# Editing a nanobody against a Corynebacterium DUF3887 protein

The target was a DUF3887 domain-containing protein from Corynebacterium.

Target sequence: MTATKTTHIAELGEKFLRHIINGEEAETVSMISPKLRKALPWSTIYSVWEDVLTETGAFESFDDTQVTSLGGTRTKEPTSQKLLSKILGTSLVITTLKHEAGEWMARVAFDRHENVIGLLILPVDATEFPF

Starting nanobody, numbered sequentially along the chain: QVQLVESGGGLVQAGDSLRLACAASGITFSSAAMGWFRQAPGKEREYIARINPKGDSTYYADSVKGRYTISRDNAKNTAYLQMNSLKPEDTANYYCAAFTYEEYPNYFKTKPYWGQGTQVTVSS

Structure prediction before any mutation:
């Protein structure tokens, strides 16, 4: 993956998260693969975000945004990879969400068409997660 | 059923100390982050302190940093808030919260549980 492609995917990951942070329903949903929209509707995404805010307060910034592929060489792979196992060329954006009272690891998975196929917002010390 | 019970509140003088406790039941306490919040009459709830499940990472609001210490005893399913050098502006109802963590097929979600609160009143 070239530096320009990596920068673009990182920007898409942060853009997707920024739409959620700003409560932008149509923009968020437009980035999601149609196959995922029924399983991850806006009401669920926003409920997840509201609970993040309740636990750790206001969002402040992204930190250390990185792009990797599924199966990265130095990171323990998630225990449940079935969701992503049949999708070659999957890109994964990993970033830290810095909040007033704590931090989260956000993971945004993209298919080869640059549609979102996965979203996780986890405690920074989480050890088990599907992707 | 989840229960969080705060204790240790009361009426004290400025400069005094208090230790609040939050006893939890009905959750896997060692997997939950714990927080303390306060709310004075007519004001919005204020985030005071947070401690992660292992107890090795903490947060404090600027208004209490250096005066308050959050801790936890996972063997007793209890979180604590040590409050030193109390000021009249610390007068509030203090709530503990437990933040549990749920996995769903396509996302993860934190879920808050709240105690009923314990009153702290600091007279000048």
């Amino acid at each position: 993956m070239t530096a320009t492609k990596t920068t673009h995917i990182a920007e898409l990951g942060e853009k997707f998260l920024r739409h959620i942070i700003n409560g932008e329903e149509a923009e968020t949903v437009s980035m999601i693969s149609p196959k995922l929209r029924k399983a991850l509707p806006w009401s669920t995404i926003y409920s997840v975000w509201e609970d993040v805010l309740t636990e750790t307060g206001a969002f402040e910034s992204f930190d250390d945004t990185q792009v990797t592929s599924l199966g990265g060489t130095r990171t323990k792979e998630p225990t449940s990879q079935k969701l992503l196992s049949k999708i070659l060329g999957t890109s994964l954006v990993i970033t830290t969400l810095k909040h007033e009272a704590g931090e989260w690891m956000a993971r945004v998975a993209f298919d080869r068409h640059e549609n979102v196929i996965g979203l996780l917002i986890l405690p920074v010390d989480a050890t088990e997660f599907p992707f | 059923q989840v229960q969080l019970v705060e204790s240790g509140g009361g009426l004290v003088q400025a400069g005094d100390s208090l230790r609040l406790a939050c006893a939890a039941s009905g959750i896997t306490f060692s997997s939950a982050a714990m927080g303390w919040f306060r709310q004075a009459p007519g004001k919005e709830r204020e985030y005071i302190a947070r401690i992660n499940p292992k107890g090795d990472s903490t947060y404090y609001a600027d208004s209490v940093k250096g005066r308050y210490t959050i801790s936890r005893d996972n063997a007793k399913n209890t979180a604590y808030l040590q409050m030193n050098s109390l000021k009249p502006e610390d007068t509030a109802n203090y709530y503990c919260a437990a933040f549990t963590y749920e996995e769903y097929p396509n996302y993860f979600k934190t879920k808050p549980y709240w105690g009923q609160g314990t009153q702290v009143t600091v007279s000048s």

All structures and outcomes here were computed from models of the binding interface, and none was measured.

## 1. Y59K

The nanobody's Y59, in CDR2, rested against the target's loop residues E100 and A101. The predicted effect of Y59K on affinity was a large decline from the parent sequence, at this point the starting nanobody.

The variant could not be placed reliably on the target. Lysine might have paired with E100, but a thin, flexible chain was probably a poor substitute for a broad ring against this loop.

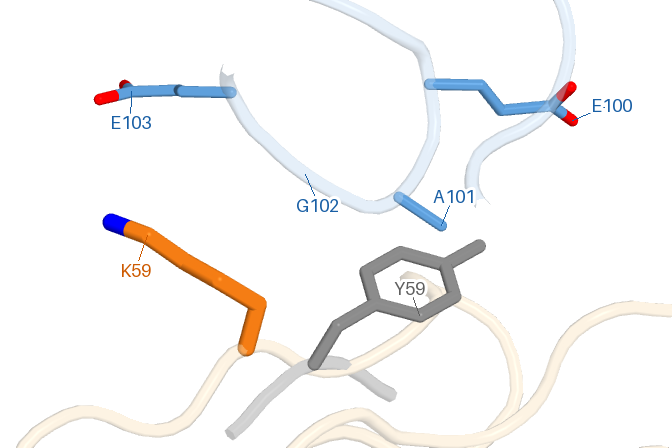
Y59K beside the target's E100 and A101, with the old side chain gray, the new one orange and target residues blue. Here and below, any dashes link polar atoms that lie close in one sampled model; a bond that most other predictions lack is treated as absent in the text.

## 2. Y59P+Y107L

This variant changed Y59 again, along with Y107 in CDR3, which lay against the target's L40, T44 and V48. With Y59P+Y107L, the modelled complex seemed far more loosely bound.

Again no dependable binding mode emerged. Both edits removed an aromatic ring, and proline also restricts the backbone. Their effects could not be separated, although the result agreed with a need for tyrosine at 59.

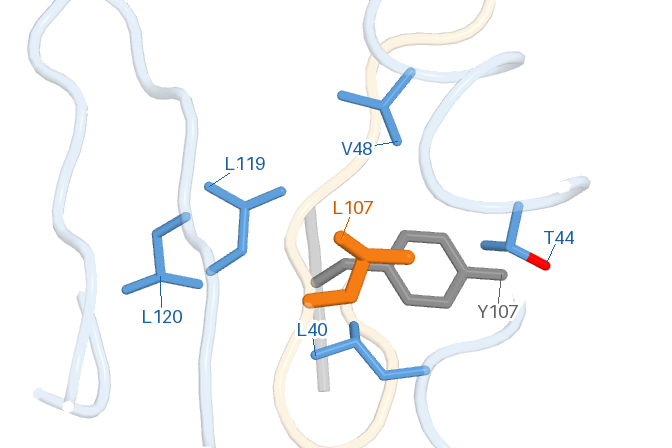
Y107L near the target's L40, T44 and V48.

## 3. Y101D

The CDR3 residue Y101 leaned on the target's P123. Relative to the parent sequence, Y101D was predicted to be detrimental to binding.

Aspartate still reached P123. Aromatic rings sit well against proline, however, and a small carboxylate presumably offered less nonpolar surface while being costlier to take out of water.

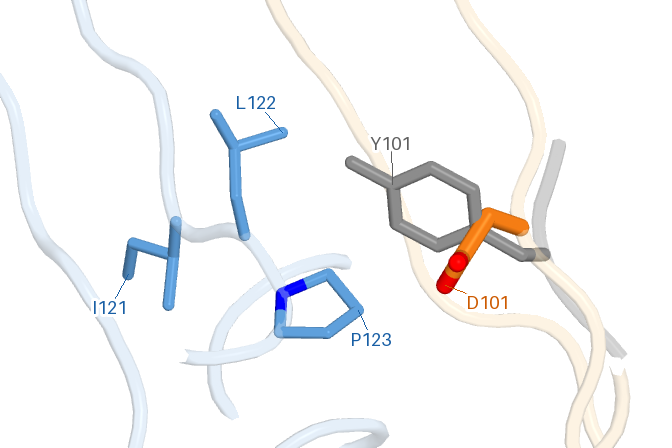
Y101D beside the target's I121, L122 and P123.

## 4. R50H+P112I

R50, in CDR2, formed a salt bridge with the target's E55 and also touched T56, while P112 in CDR3 met T54 on the same helix. The R50H+P112I variant was expected to lose much of its affinity.

Its position on the target was uncertain. Histidine is shorter than arginine and mostly uncharged, so losing the salt bridge was a plausible cause, but replacing the proline could also have disturbed CDR3.

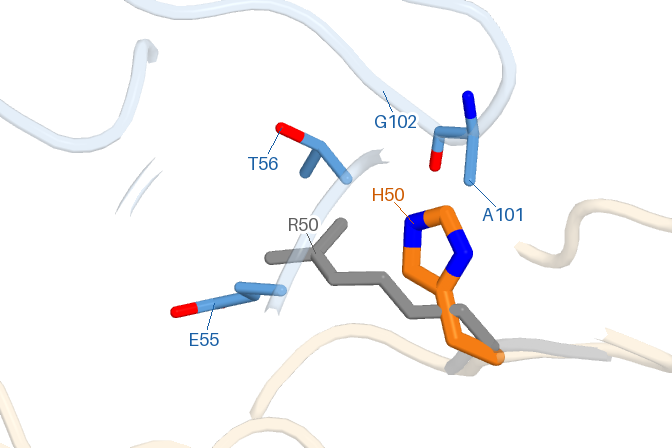
R50H, laid onto the parent's pose, near the target's E55 and T56.

## 5. N106L+K109R

Within CDR3, N106 only grazed the target's L36, A39, L40 and L119. K109 lay along the target's S47 and V48, with a hydrogen bond to S47 and a salt bridge to D51. Predicted affinity for N106L+K109R showed an improvement, and the variant became the parent sequence.

L106 settled against A39, and its backbone formed a hydrogen bond with the backbone of the target's L119. R109 kept the links to S47 and D51 but left V48. Nearby, the nanobody's E103 reached P130 and its F108 reached P123. Leucine seemed a better match than asparagine for such a nonpolar patch, though neither edit was tried alone.

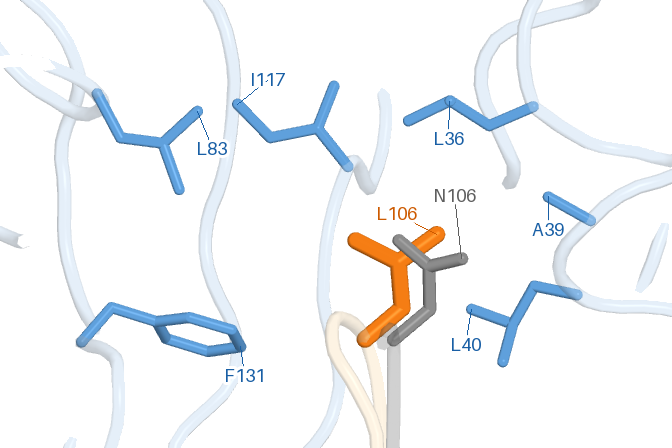
N106L among the target's L36, A39 and L40.

## 6. F108I

In the new parent sequence, the CDR3 residue F108 covered the target's L122 and P123. With F108I, the modelled complex seemed more loosely bound.

Isoleucine retained only L122. The nanobody's Y107 also lost the target's L40, and its T110 lost W104. With these neighbors, the smaller side chain apparently left the loop less well seated.

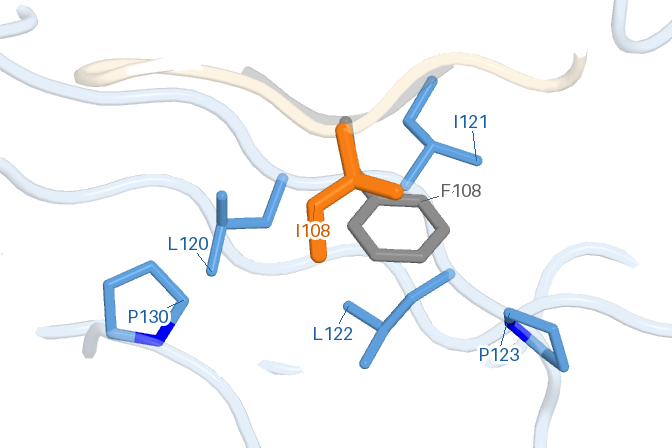
F108I beside the target's L120, L122 and P123.

## 7. T110H

T110, further along CDR3, touched the target's D51 and W104 and formed a hydrogen bond with E55. T110H was predicted to be roughly neutral for binding, and the parent sequence stayed as it was.

Histidine kept D51 and W104 and extended to I121, trading the bond to E55 for one to the I121 backbone. The nanobody's L106 gained L36, and F108 shifted from P123 toward L120 and P130. However, Y107 left V48, and R109 lost its salt bridge to D51. The gains and losses seemed to cancel.

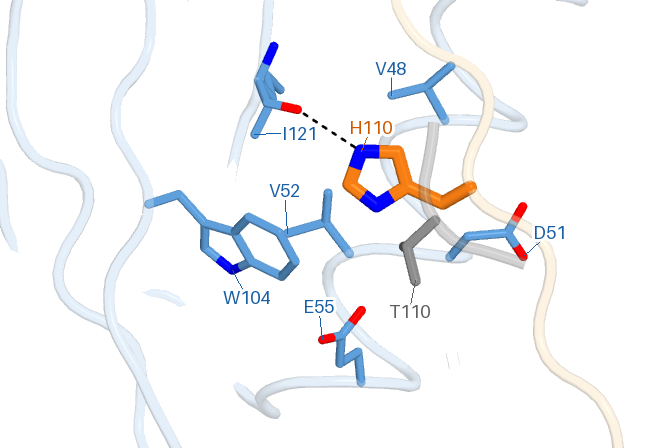
T110H among the target's D51, E55, W104 and I121.

## 8. F108I+T110H

Here the two preceding edits were combined, replacing F108 against the target's L122 and P123, and T110 against D51, E55 and W104. The F108I+T110H variant was expected to gain affinity, and it became the parent sequence.

I108 lay against L120 and L122. H110 contacted D51, V52, W104 and I121, again bonding to the I121 backbone. The nanobody's L106 gained L36 and P112 moved from T54 to D51, while Y107's contact with V48 and R109's salt bridge were lost.

Neither edit had helped alone, so the benefit belonged to the pair. Perhaps the smaller residue at 108 let histidine settle between the target's helix and strand, while histidine supplied an anchor that isoleucine had lacked.

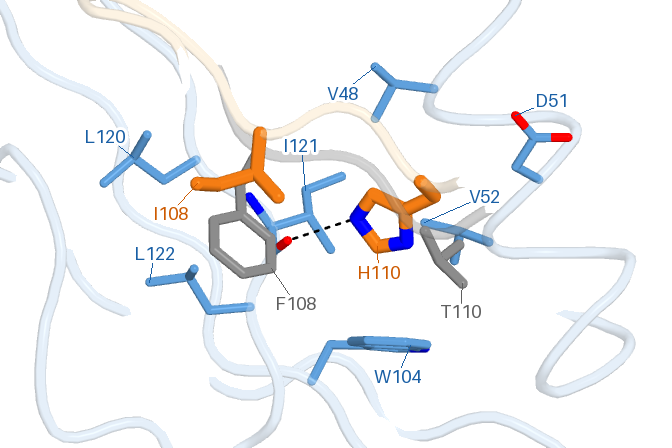
F108I+T110H near the target's D51, V52, W104, L120, I121 and L122.

## 9. H110Y

H110 now spanned the target's D51, V52, W104 and I121, with its hydrogen bond to the I121 backbone. The predicted effect of H110Y was a decline in affinity from the parent sequence.

Tyrosine touched only W104 and P123, and the hydrogen bond disappeared. Y107 recovered V48 and R109 its salt bridge, but Y101 lost P123 and P112 lost D51. The larger ring probably could not fit where histidine had, and it lacked the ring nitrogen to bond there.

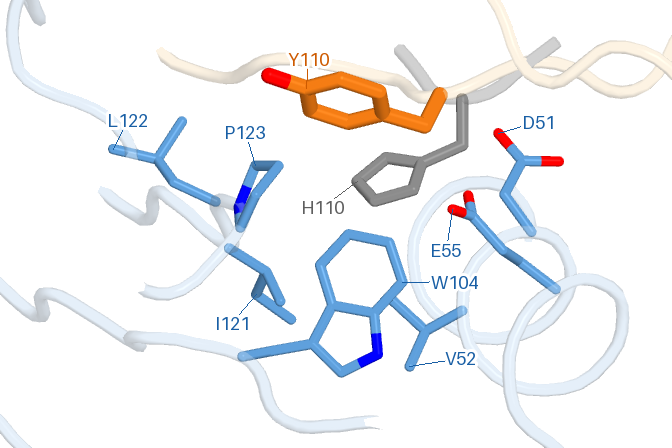
H110Y near the target's D51, W104, I121 and P123.

## 10. L106M

The nanobody's L106 touched the target's L36 and shared a backbone hydrogen bond with L119. With L106M, the modelled complex seemed less tightly bound.

Methionine kept both interactions and added L40, so the contacts did not explain the decline. Its more flexible chain may have been costlier to hold in place than leucine's.

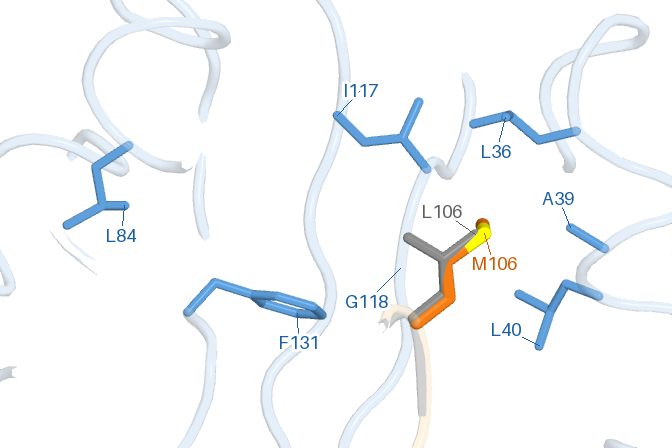
L106M among the target's L36, A39 and L40.

## 11. E103P

The nanobody's E103, in CDR3, rested on the target's P130. E103P was predicted to be beneficial for binding and was carried into the parent sequence.

Proline merely brushed P130. L106 regained A39 and H110 lost V52, which hardly accounted for the gain. Proline may have stiffened CDR3 in a suitable shape, or it may have helped to remove a negative charge facing a rather acidic target.

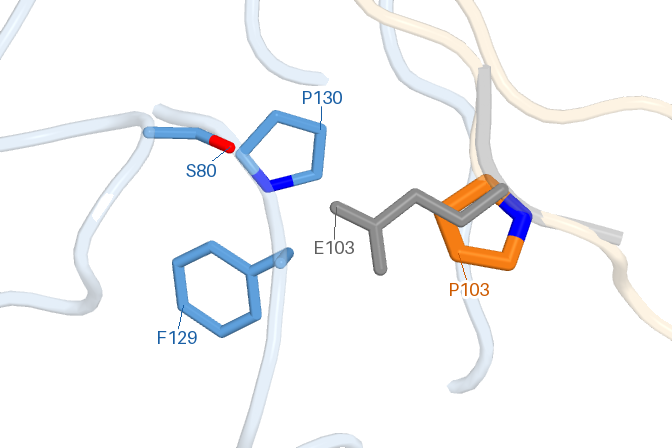
E103P near the target's F129 and P130.

## 12. F99T

F99, near the start of CDR3, lay against the target's E55. The F99T variant was expected to lose a great deal of affinity.

Threonine still touched E55, but the nanobody's Y101 lost that residue and H110 lost its packing against I121. New CDR2 contacts, from P53 to the target's P123 and from K54 to D125, did not compensate. Changes so widely spread suggested that the phenylalanine ring had been supporting CDR3 and setting the angle of approach.

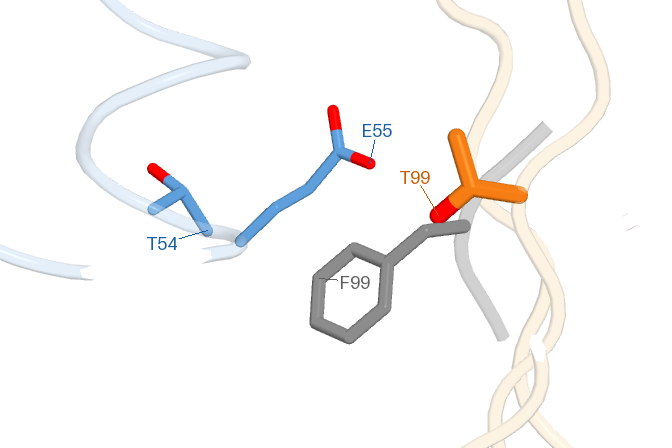
F99T beside the target's T54 and E55.

## 13. R50L+P103R

R50 still touched the target's T56 and paired with E55, whereas P103 lay only loosely by P130. Predicted affinity for R50L+P103R fell far below that of the parent sequence.

The model found no convincing placement. Leucine could not form the salt bridge, and arginine at 103 removed the proline that had just helped, so either edit or both could have been responsible.

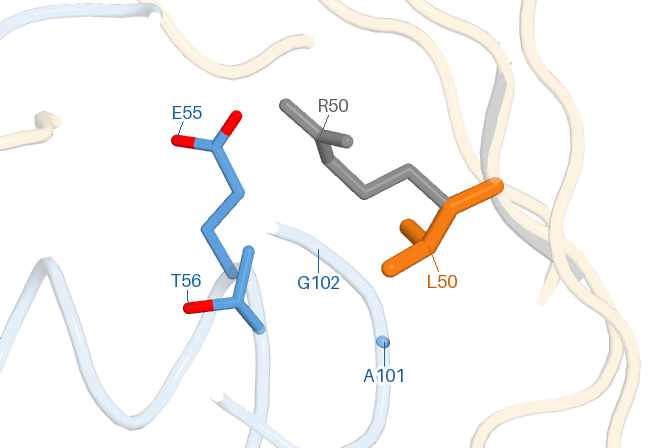
R50L, laid onto the parent's pose, near the target's E55 and T56.

## 14. Y107A+I108T

The nanobody's Y107 covered the target's L40 and T44, and I108 covered L120 and L122. With Y107A+I108T, the modelled complex seemed much more loosely bound.

Alanine scarcely reached the surrounding residues. Threonine exchanged L120 for I121, kept L122 and added a hydrogen bond to the I121 backbone. That bond probably could not repay the nonpolar surface given up across the two positions.

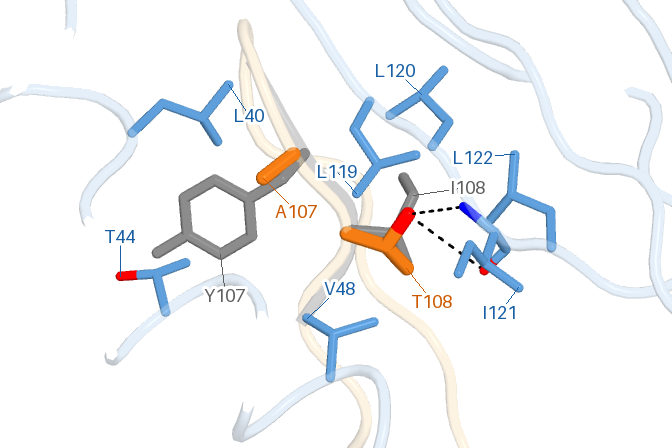
Y107A+I108T near the target's L40, T44, L120, I121 and L122.

## 15. R50H+P112D

This variant changed R50, with its salt bridge to the target's E55, and P112, which now rested on D51. Relative to the parent sequence, R50H+P112D was predicted to be strongly detrimental to binding.

No trustworthy complex was obtained. The edits removed a positive charge beside E55 and put a negative one near D51, both plausibly unfavorable. Every variant lacking R50 had fared very badly, although each also carried a second edit.

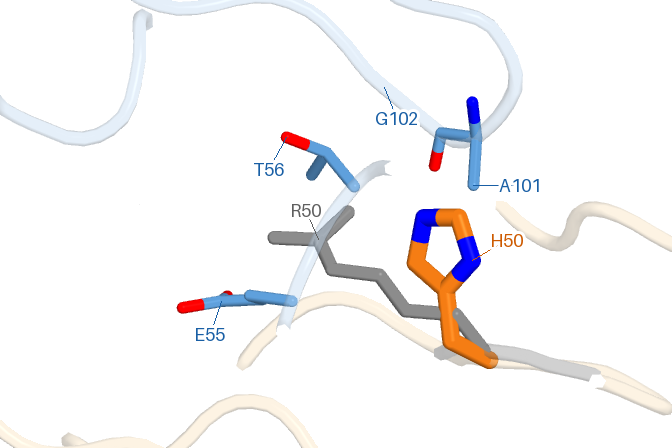
R50H, laid onto the parent's pose, beside the target's E55, T56 and A101.

## What the target wants

The best design was variant 11, which carried E103P+N106L+F108I+K109R+T110H, all in CDR3. It had a confidently modelled interface and was predicted to bind far better than the starting nanobody.

Final sequence: QVQLVESGGGLVQAGDSLRLACAASGITFSSAAMGWFRQAPGKEREYIARINPKGDSTYYADSVKGRYTISRDNAKNTAYLQMNSLKPEDTANYYCAAFTYEPYPLYIRHKPYWGQGTQVTVSS

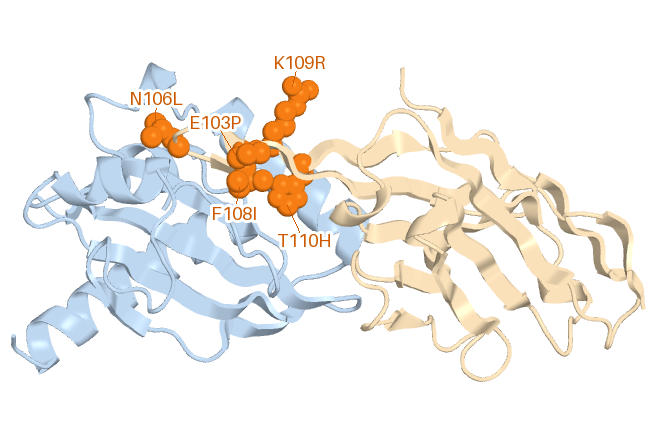
The final complex, with the target pale blue, the nanobody pale orange and the side chains changed from the start as orange spheres.

Around the target's E55, the predictions favored keeping the positive charge of R50 and the aromatic rings of F99 and Y101, the latter also reaching W104 and P123. They likewise favored tyrosine at 59, against the target's E100 and A101. The framework residues Y47, at E55, T56 and A101, and W114, at T54, contributed contacts but were never varied.

Across the target's nonpolar patch, the predictions favored leucine at 106 against L36 and A39, with its backbone bonded to L119, and a large ring at 107 over L40 and T44. Isoleucine at 108, against L120 and L122, was favored only together with histidine at 110, which fitted among D51, W104 and I121. Proline was preferred at 103 despite making little contact. The evidence for R109 and P112 was weaker, since neither position was changed alone.

The predictions argued against trading the interface's aromatic rings for small or charged side chains, putting methionine at 106 or tyrosine at 110, or shrinking 107 and 108 together. Above all, they favored preserving the residues around E55 and the neighboring target loop, including R50 and its salt bridge.